Scientist: The target is an Ig-like domain-containing protein from Thalassovita: MDCECTNEENKLNTFLKCLVVGAVAALPTVSQAAKTKAPIEMHCKVKGAEPGDWISPDILVQWTPGSNNAKVYDLVIDHFFGEPIDAKVIRDDKKILSVDWVLRNIREPDGFTVDVFTYNLRFNKRTQKATFNARPNDFLNTFGGRGTCVEVSE

The starting nanobody, numbered sequentially along its chain, is: QVQLVESGGGSVQAGGSLRLSCAASGNIRSIKIAGWFRQAPGKEREGVAALLVAMGRSYYADSVKGRFTVSLDNAKNTVYLQMNSLKPEDTALYYCAARDKLIFGDLLDEKKYNYWGQGTQVTVSA

This is the structural model for those sequences.
Amino acid sequence: MDCECTNEENKLNTFLKCLVVGAVAALPTVSQAAKTKAPIEMHCKVKGAEPGDWISPDILVQWTPGSNNAKVYDLVIDHFFGEPIDAKVIRDDKKILSVDWVLRNIREPDGFTVDVFTYNLRFNKRTQKATFNARPNDFLNTFGGRGTCVEVSE
Amino acid sequence: QVQLVESGGGSVQAGGSLRLSCAASGNIRSIKIAGWFRQAPGKEREGVAALLVAMGRSYYADSVKGRFTVSLDNAKNTVYLQMNSLKPEDTALYYCAARDKLIFGDLLDEKKYNYWGQGTQVTVSA
């Protein structure tokens, strides 16, 4: 009661003192971290890409550090879905952000169809360089692109 | 089709604030980009602010950056322009505009917009 041990953050908060005697205190690691962070928005420009390409010339990525969820929006996504789609953060450490998203049930009027079209972004936080890969399932074709991403500011 | 109706214009002393509203109706889910433009007497119409609706990303002309803020209220289908620290040079007829297709590039280029309101007058006296 008198000591409010907030489990976590033992590393950054030194004002909390709790005496643990003879116990294996498995604190929950995190969690709570803390505060909700604002999302980061990035604008990626893909070198040499054209508006009709499967890897778009402009790709917007929004994610919150610490979350495994993101949003992605580009001309392809707008064409098929009309709004940003969910993406997964595969890696988010000090060096690399990697994000995957999937376009499902793609149908064009000319009869082109793909049930699953998988995309990956790999972004180097130090150099601001990015690579993009996309692969429609059941096809040997892959699509790639290289570019740079910068955080969007107002 | 989309209809846009501006409101909130008026007269104010320099240093004052106004908030313009742009109520959208019709096929509003088609709107990808919203913008604010203004035309002072004897001048060409110029872009003031724009909003990429789906991501909430804002753009501003250099002359208003830091003083004006564009925002969206999804529940009311209304785009706002908060204008602070107003100057006599901000006196103009202000227009709300929208585009129903996504683009990137200069979102303050009026040629990119295909729906327009009638305008609301803002007058800033010294």

Colleague: Every structure and binding effect we discuss is computed rather than measured.

Scientist: I'm thinking about changing the binder's aspartate 106 to glutamate. Worth it?

Colleague: Probably not; binding is predicted to fall. Asp106, in the CDR3 loop, has no lasting contact with the target, and the glutamate version cannot be placed reliably. The contacts don't explain the loss. We keep the starting design.

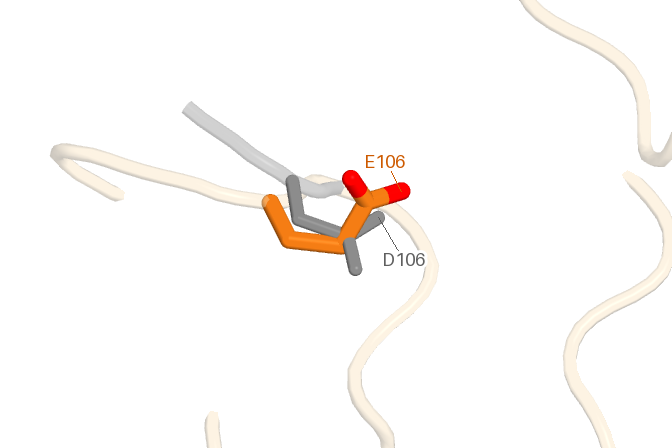
Aspartate 106 to glutamate, with the old side chain gray and the new one orange; target residues, blue in these close-ups, are too distant to appear. Dashes in these pictures mark polar contacts in a single prediction; some don't hold up in repeat predictions, and the text doesn't count them.

Scientist: Is the target predicted to be bound less tightly after changing alanine 34 to glycine?

Colleague: Yes, weaker binding is expected. Ala34, in CDR1, makes no regular contact with the target, yet the complex becomes uncertain with glycine. Extra backbone flexibility is one possible cause. Alanine stays.

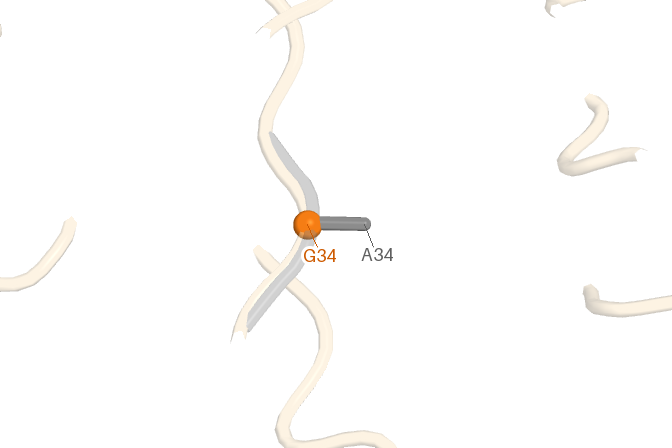
Alanine 34 to glycine, with no target residue nearby.

Scientist: Does phenylalanine 104 to alanine leave predicted binding better or worse?

Colleague: Worse, the prediction says. Phe104, in CDR3, rests against the target's strand residues Asp58 and Leu60, and with alanine no dependable binding arrangement emerges. A methyl group probably cannot cover the surface that the ring does, so Phe104 stays.

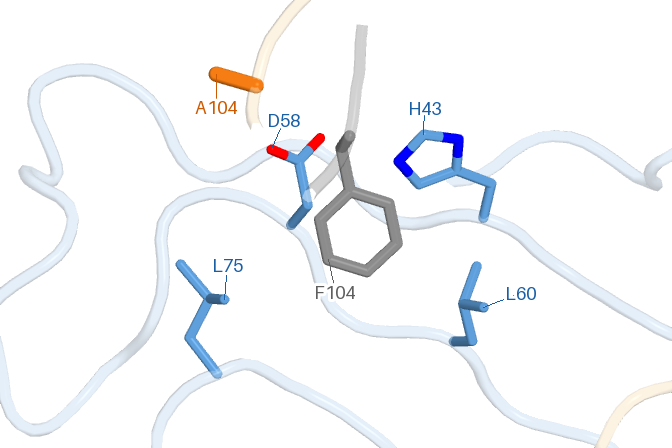
Phenylalanine 104 to alanine, beside the target's His43, Asp58, Leu60 and Leu75.

Scientist: Evaluate three changes together: methionine 55 to phenylalanine, glycine 105 to aspartate and aspartate 106 to glutamate.

Colleague: This candidate probably outperforms the starting design in predicted binding, and becomes the best design so far. Met55, in CDR2, lies against the target's Leu60, Tyr73 and Pro84. The broader phenylalanine keeps those and adds Gln62 and Lys71. Where Gly105 had no steady partner, aspartate forms a salt bridge with the target's Lys45, and Glu106 makes a backbone hydrogen bond with its Ser153.

The binder also shifts. Its Arg57 and Tyr59 engage the target's Glu41, while contacts with Gly82, Val152 and Asp78 drop away. No single change can take the credit, and glutamate 106 was unfavorable alone.

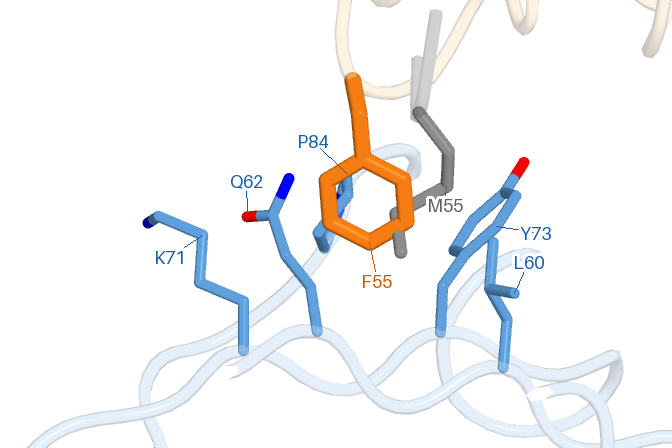
Methionine 55 to phenylalanine, among the target's Leu60, Gln62, Lys71, Tyr73 and Pro84.

Scientist: Tell me if combining leucine 52 to valine, phenylalanine 55 to histidine and phenylalanine 104 to tyrosine is expected to compromise binding.

Colleague: Yes, predicted binding is badly compromised, and we drop all three. The binder's Leu52, Phe55 and Phe104 all touch the target's Leu60, and the candidate has no trustworthy placement. Shortening one side chain and making two more polar may spoil that hydrophobic cluster, but their effects can't be separated.

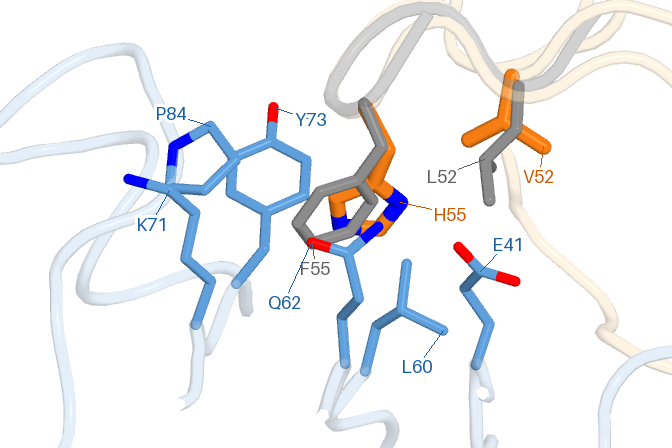
Phenylalanine 55 to histidine and leucine 52 to valine, near the target's Glu41, Leu60, Tyr73 and Pro84.

Scientist: Is phenylalanine 55 to glutamine worth making?

Colleague: Probably not; a steep fall in binding is predicted, and the complex loses its definition. A polar amide seems a poor substitute for a ring lying against the target's Leu60, Tyr73 and Pro84. Phe55 stays.

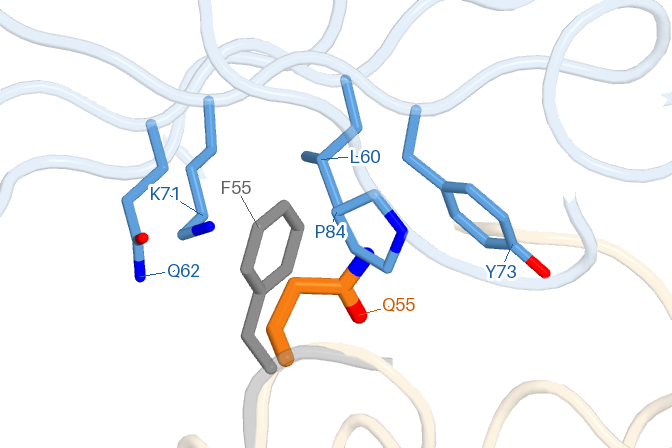
Phenylalanine 55 to glutamine, facing the target's Leu60, Gln62, Lys71, Tyr73 and Pro84.

Scientist: Is the target expected to be bound less tightly with lysine 32 to valine, alanine 54 to leucine, phenylalanine 55 to leucine and phenylalanine 104 to leucine?

Colleague: Yes, much less tightly in the prediction, so none is kept. No clear complex emerges. Valine cannot make Lys32's salt bridge to the target's Asp78, leucine may crowd the spot where Ala54 meets its Tyr73 and Pro84, and two interface rings disappear. Any of these could contribute.

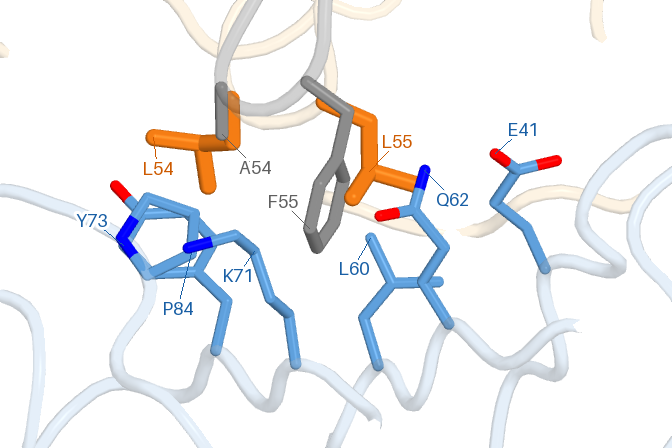
Phenylalanine 55 and alanine 54 each changed to leucine, near the target's Leu60, Tyr73 and Pro84.

Scientist: Does isoleucine 103 to threonine leave modelled binding better or worse than the best design so far?

Colleague: Better, by prediction, so we carry it forward. Both side chains only graze the target's His43 and Asp58, and the binder's Glu106 loses its backbone bond to Ser153, so the contacts don't explain the gain. A small hydroxyl-bearing residue may simply suit those polar neighbors better.

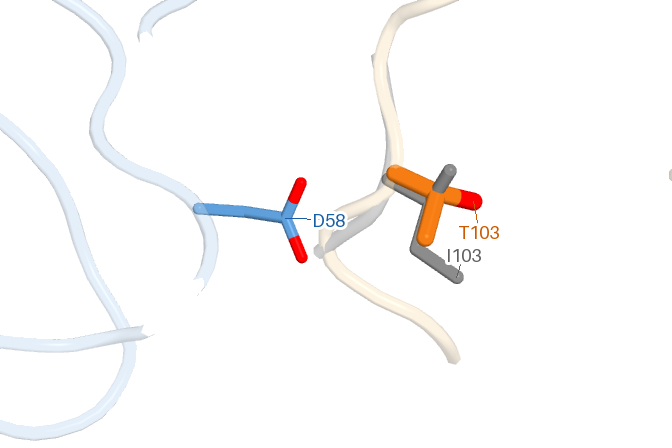
Isoleucine 103 to threonine, next to the target's Asp58.

Scientist: How does glutamate 106 to proline compare?

Colleague: It probably underperforms, with weaker binding expected. Glu106 brushes the target's Ser153 and Glu154, while proline has no steady contact. The binder shifts, and its Arg57 gains contacts with that tail, but its Leu52 leaves the target's Leu60 and its Tyr59 loses the bond to Glu41. Proline's rigid backbone may reshape CDR3. We keep glutamate.

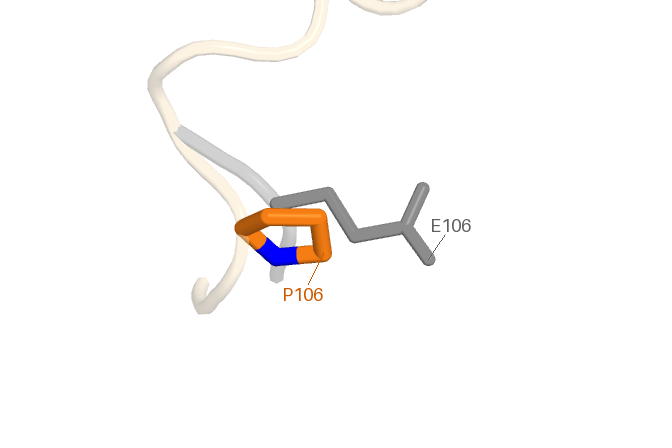
Glutamate 106 to proline, with no target residue close enough to draw.

Scientist: Tell me if phenylalanine 55 to serine compromises computed binding.

Colleague: Yes, severely, according to the prediction. The binder no longer settles in a clear position. Serine is small and polar, and probably leaves the target's surface from Leu60 to Pro84 uncovered. We discard it.

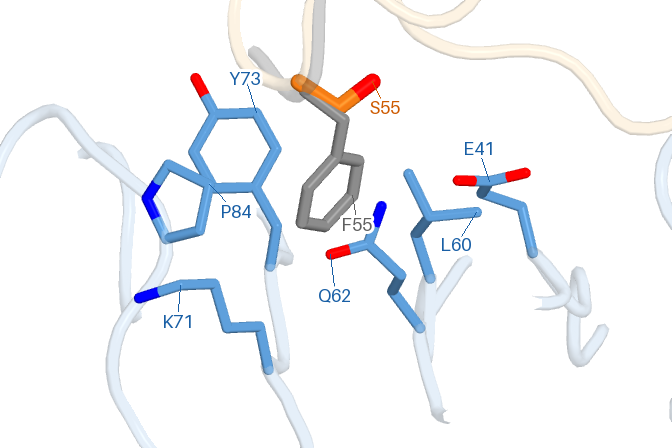
Phenylalanine 55 to serine, opposite the target's Leu60, Gln62, Lys71, Tyr73 and Pro84.

Scientist: What about phenylalanine 55 to leucine by itself? Worth it?

Colleague: Probably not; binding is predicted to fall sharply, again without a reliable complex. Hydrophobicity alone seems insufficient. Branched leucine may lack the reach of the flat ring, or of the original methionine, across the target's Leu60, Tyr73 and Pro84. Phe55 remains.

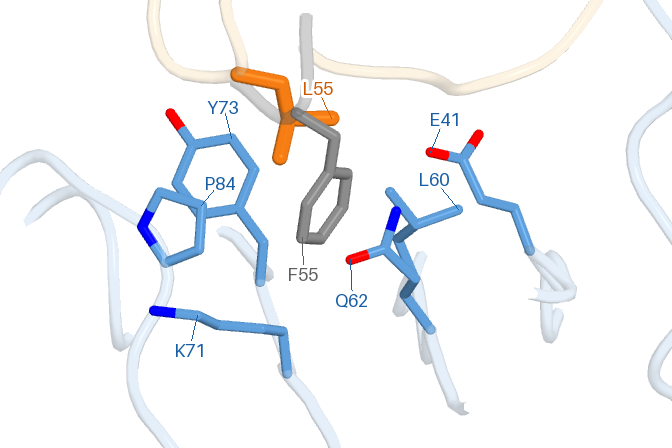
Phenylalanine 55 to leucine, with the target's Glu41, Leu60, Gln62, Lys71, Tyr73 and Pro84.

Scientist: Is the target predicted to be bound less tightly after alanine 34 to glycine, arginine 57 to serine, tyrosine 59 to histidine and lysine 101 to asparagine?

Colleague: No, more tightly in the prediction, making this the best design so far. In CDR2, Ser57 trades arginine's salt bridge with the target's Glu41 for a hydrogen bond, and gives up a bond to the Pro39 backbone. His59 keeps tyrosine's bond to Glu41 but loses its contact with Val152. Positions 34 and 101 have no steady partners before or after.

Elsewhere, the binder's Phe104 replaces Phe55 against the target's Tyr73, and Glu106 regains its backbone bond to Ser153. The gain belongs to the set, including a glycine that was unfavorable alone in the starting design.

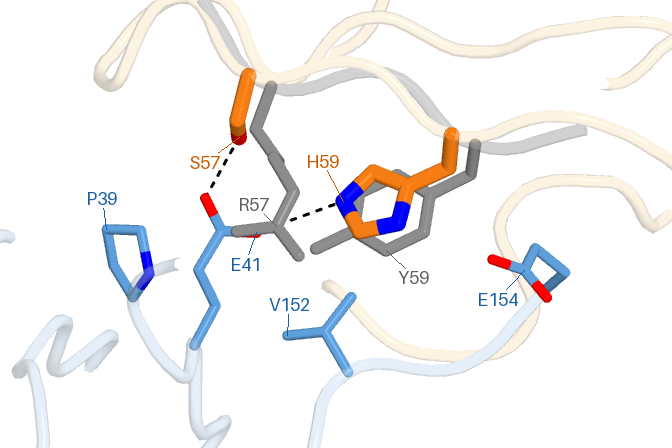
Tyrosine 59 to histidine and arginine 57 to serine, near the target's Pro39, Glu41, Val152 and Glu154.

Scientist: Does aspartate 105 to tyrosine leave predicted binding better or worse?

Colleague: Worse, as modelled. Tyrosine lies against the target's Lys45 and Val150 and makes a backbone hydrogen bond to Ser153, while the binder's Phe55 regains Tyr73. But the salt bridge to Lys45 is gone, which suggests that charge pairing matters more here than added surface. Asp105 stays.

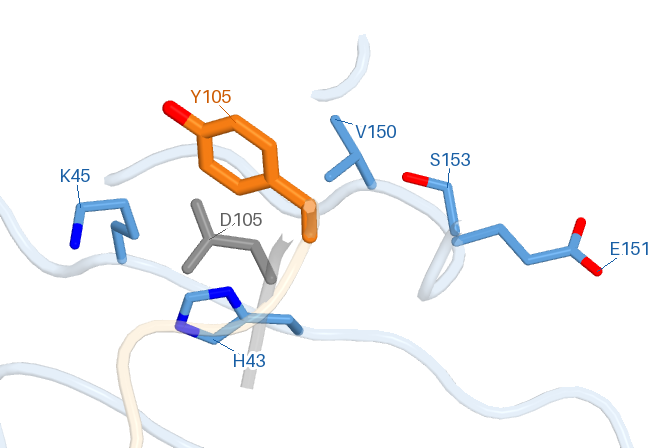
Aspartate 105 to tyrosine, beside the target's His43, Lys45, Val150, Glu151 and Ser153.

Scientist: Evaluate lysine 112 to aspartate against the best design so far.

Colleague: It probably outperforms it, with a large predicted gain in binding, and we adopt it. Neither residue at this CDR3 position has a stable target contact, so the effect looks indirect, perhaps through loop shape or overall charge. The binder's His59 gains a hydrogen bond to the target's Glu154, and Leu102 a backbone bond to its His43. Phe55 takes Tyr73 back from Phe104, and Glu106 loses its bond to Ser153.

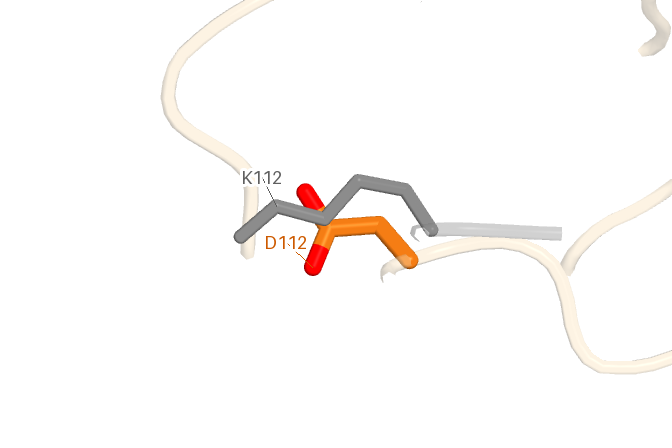
Lysine 112 to aspartate, with no target residue in range.

Scientist: Tell me if phenylalanine 55 to histidine, alone, is expected to compromise binding.

Colleague: Yes, predicted binding suffers greatly, and we keep phenylalanine. Its contacts now also include the target's Glu41 and Val61, whereas histidine yields no credible complex. A ring alone seems insufficient when it is smaller and more polar.

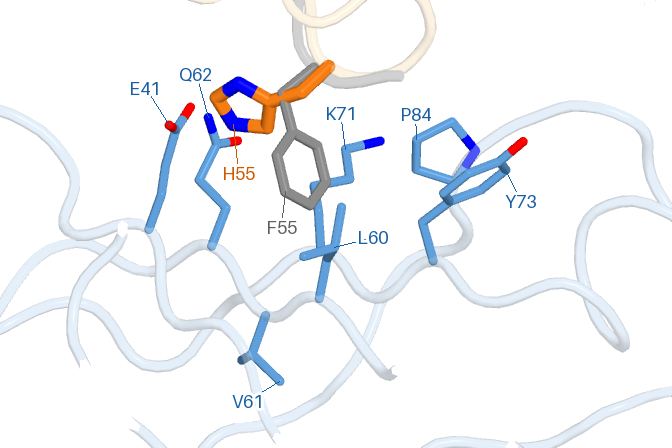
Phenylalanine 55 to histidine, among the target's Glu41, Leu60, Val61, Gln62, Lys71, Tyr73 and Pro84.

Scientist: I'm thinking about alanine 54 to leucine, leucine 107 to phenylalanine and leucine 108 to glycine. Worth it?

Colleague: Probably not; a large drop in binding is predicted, with the binder's position left uncertain. Leu107 and Leu108 lie against the target's Val152 and Glu154 and form backbone hydrogen bonds with its Ser153 and Glu154. A bulkier ring and a flexible glycine could disturb that pairing, and leucine 54 may crowd Tyr73 and Pro84. The cause isn't isolated, and none is kept.

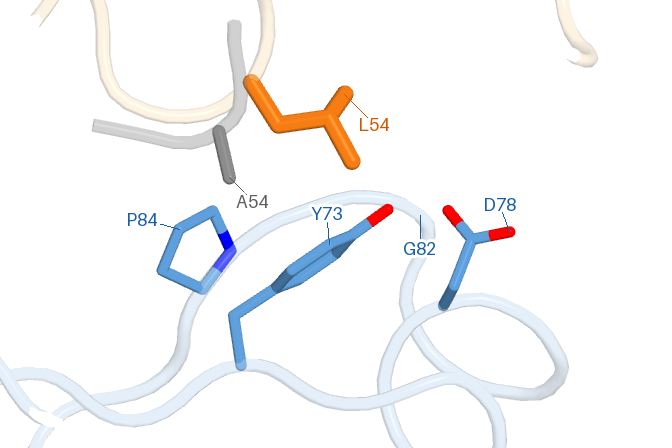
Alanine 54 to leucine, near the target's Tyr73, Asp78, Gly82 and Pro84.

Scientist: Which design comes out best overall?

Colleague: The candidate that introduced Asp112, predicted to bind far better than the start. It also carries Gly34, Phe55, Ser57, His59, Asn101, Thr103, Asp105 and Glu106: QVQLVESGGGSVQAGGSLRLSCAASGNIRSIKIGGWFRQAPGKEREGVAALLVAFGSSHYADSVKGRFTVSLDNAKNTVYLQMNSLKPEDTALYYCAARDNLTFDELLDEKDYNYWGQGTQVTVSA

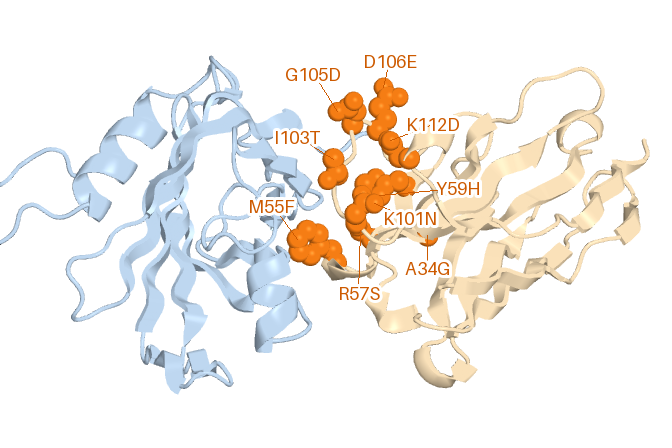
The final complex, with the target pale blue, the binder pale orange and the side chains that differ from the start as orange spheres.

Scientist: So what does this target want from a binder?

Colleague: The predictions favor hydrophobic cover for its Leu60, Tyr73 and Pro84. Phenylalanine at binder position 55 is central, supported by Leu52, a small Ala54, Leu102 and the ring of Phe104.

Around that, they favor matched charges and hydrogen bonds: the binder's Lys32 with the target's Asp78, Asp105 with Lys45, Thr103 with Asp58, and Ser57 and His59 with Glu41. The CDR3 backbone bonds to the target's His43 and Lys45 and, through Leu107 and Leu108, to its tail. Away from the contacts, aspartate is preferred over lysine at 112.

They disfavor glutamine, serine, histidine or leucine at 55, alanine at 104, tyrosine at 105 and proline at 106. Glycine 34 and glutamate 106 fare well only alongside other changes.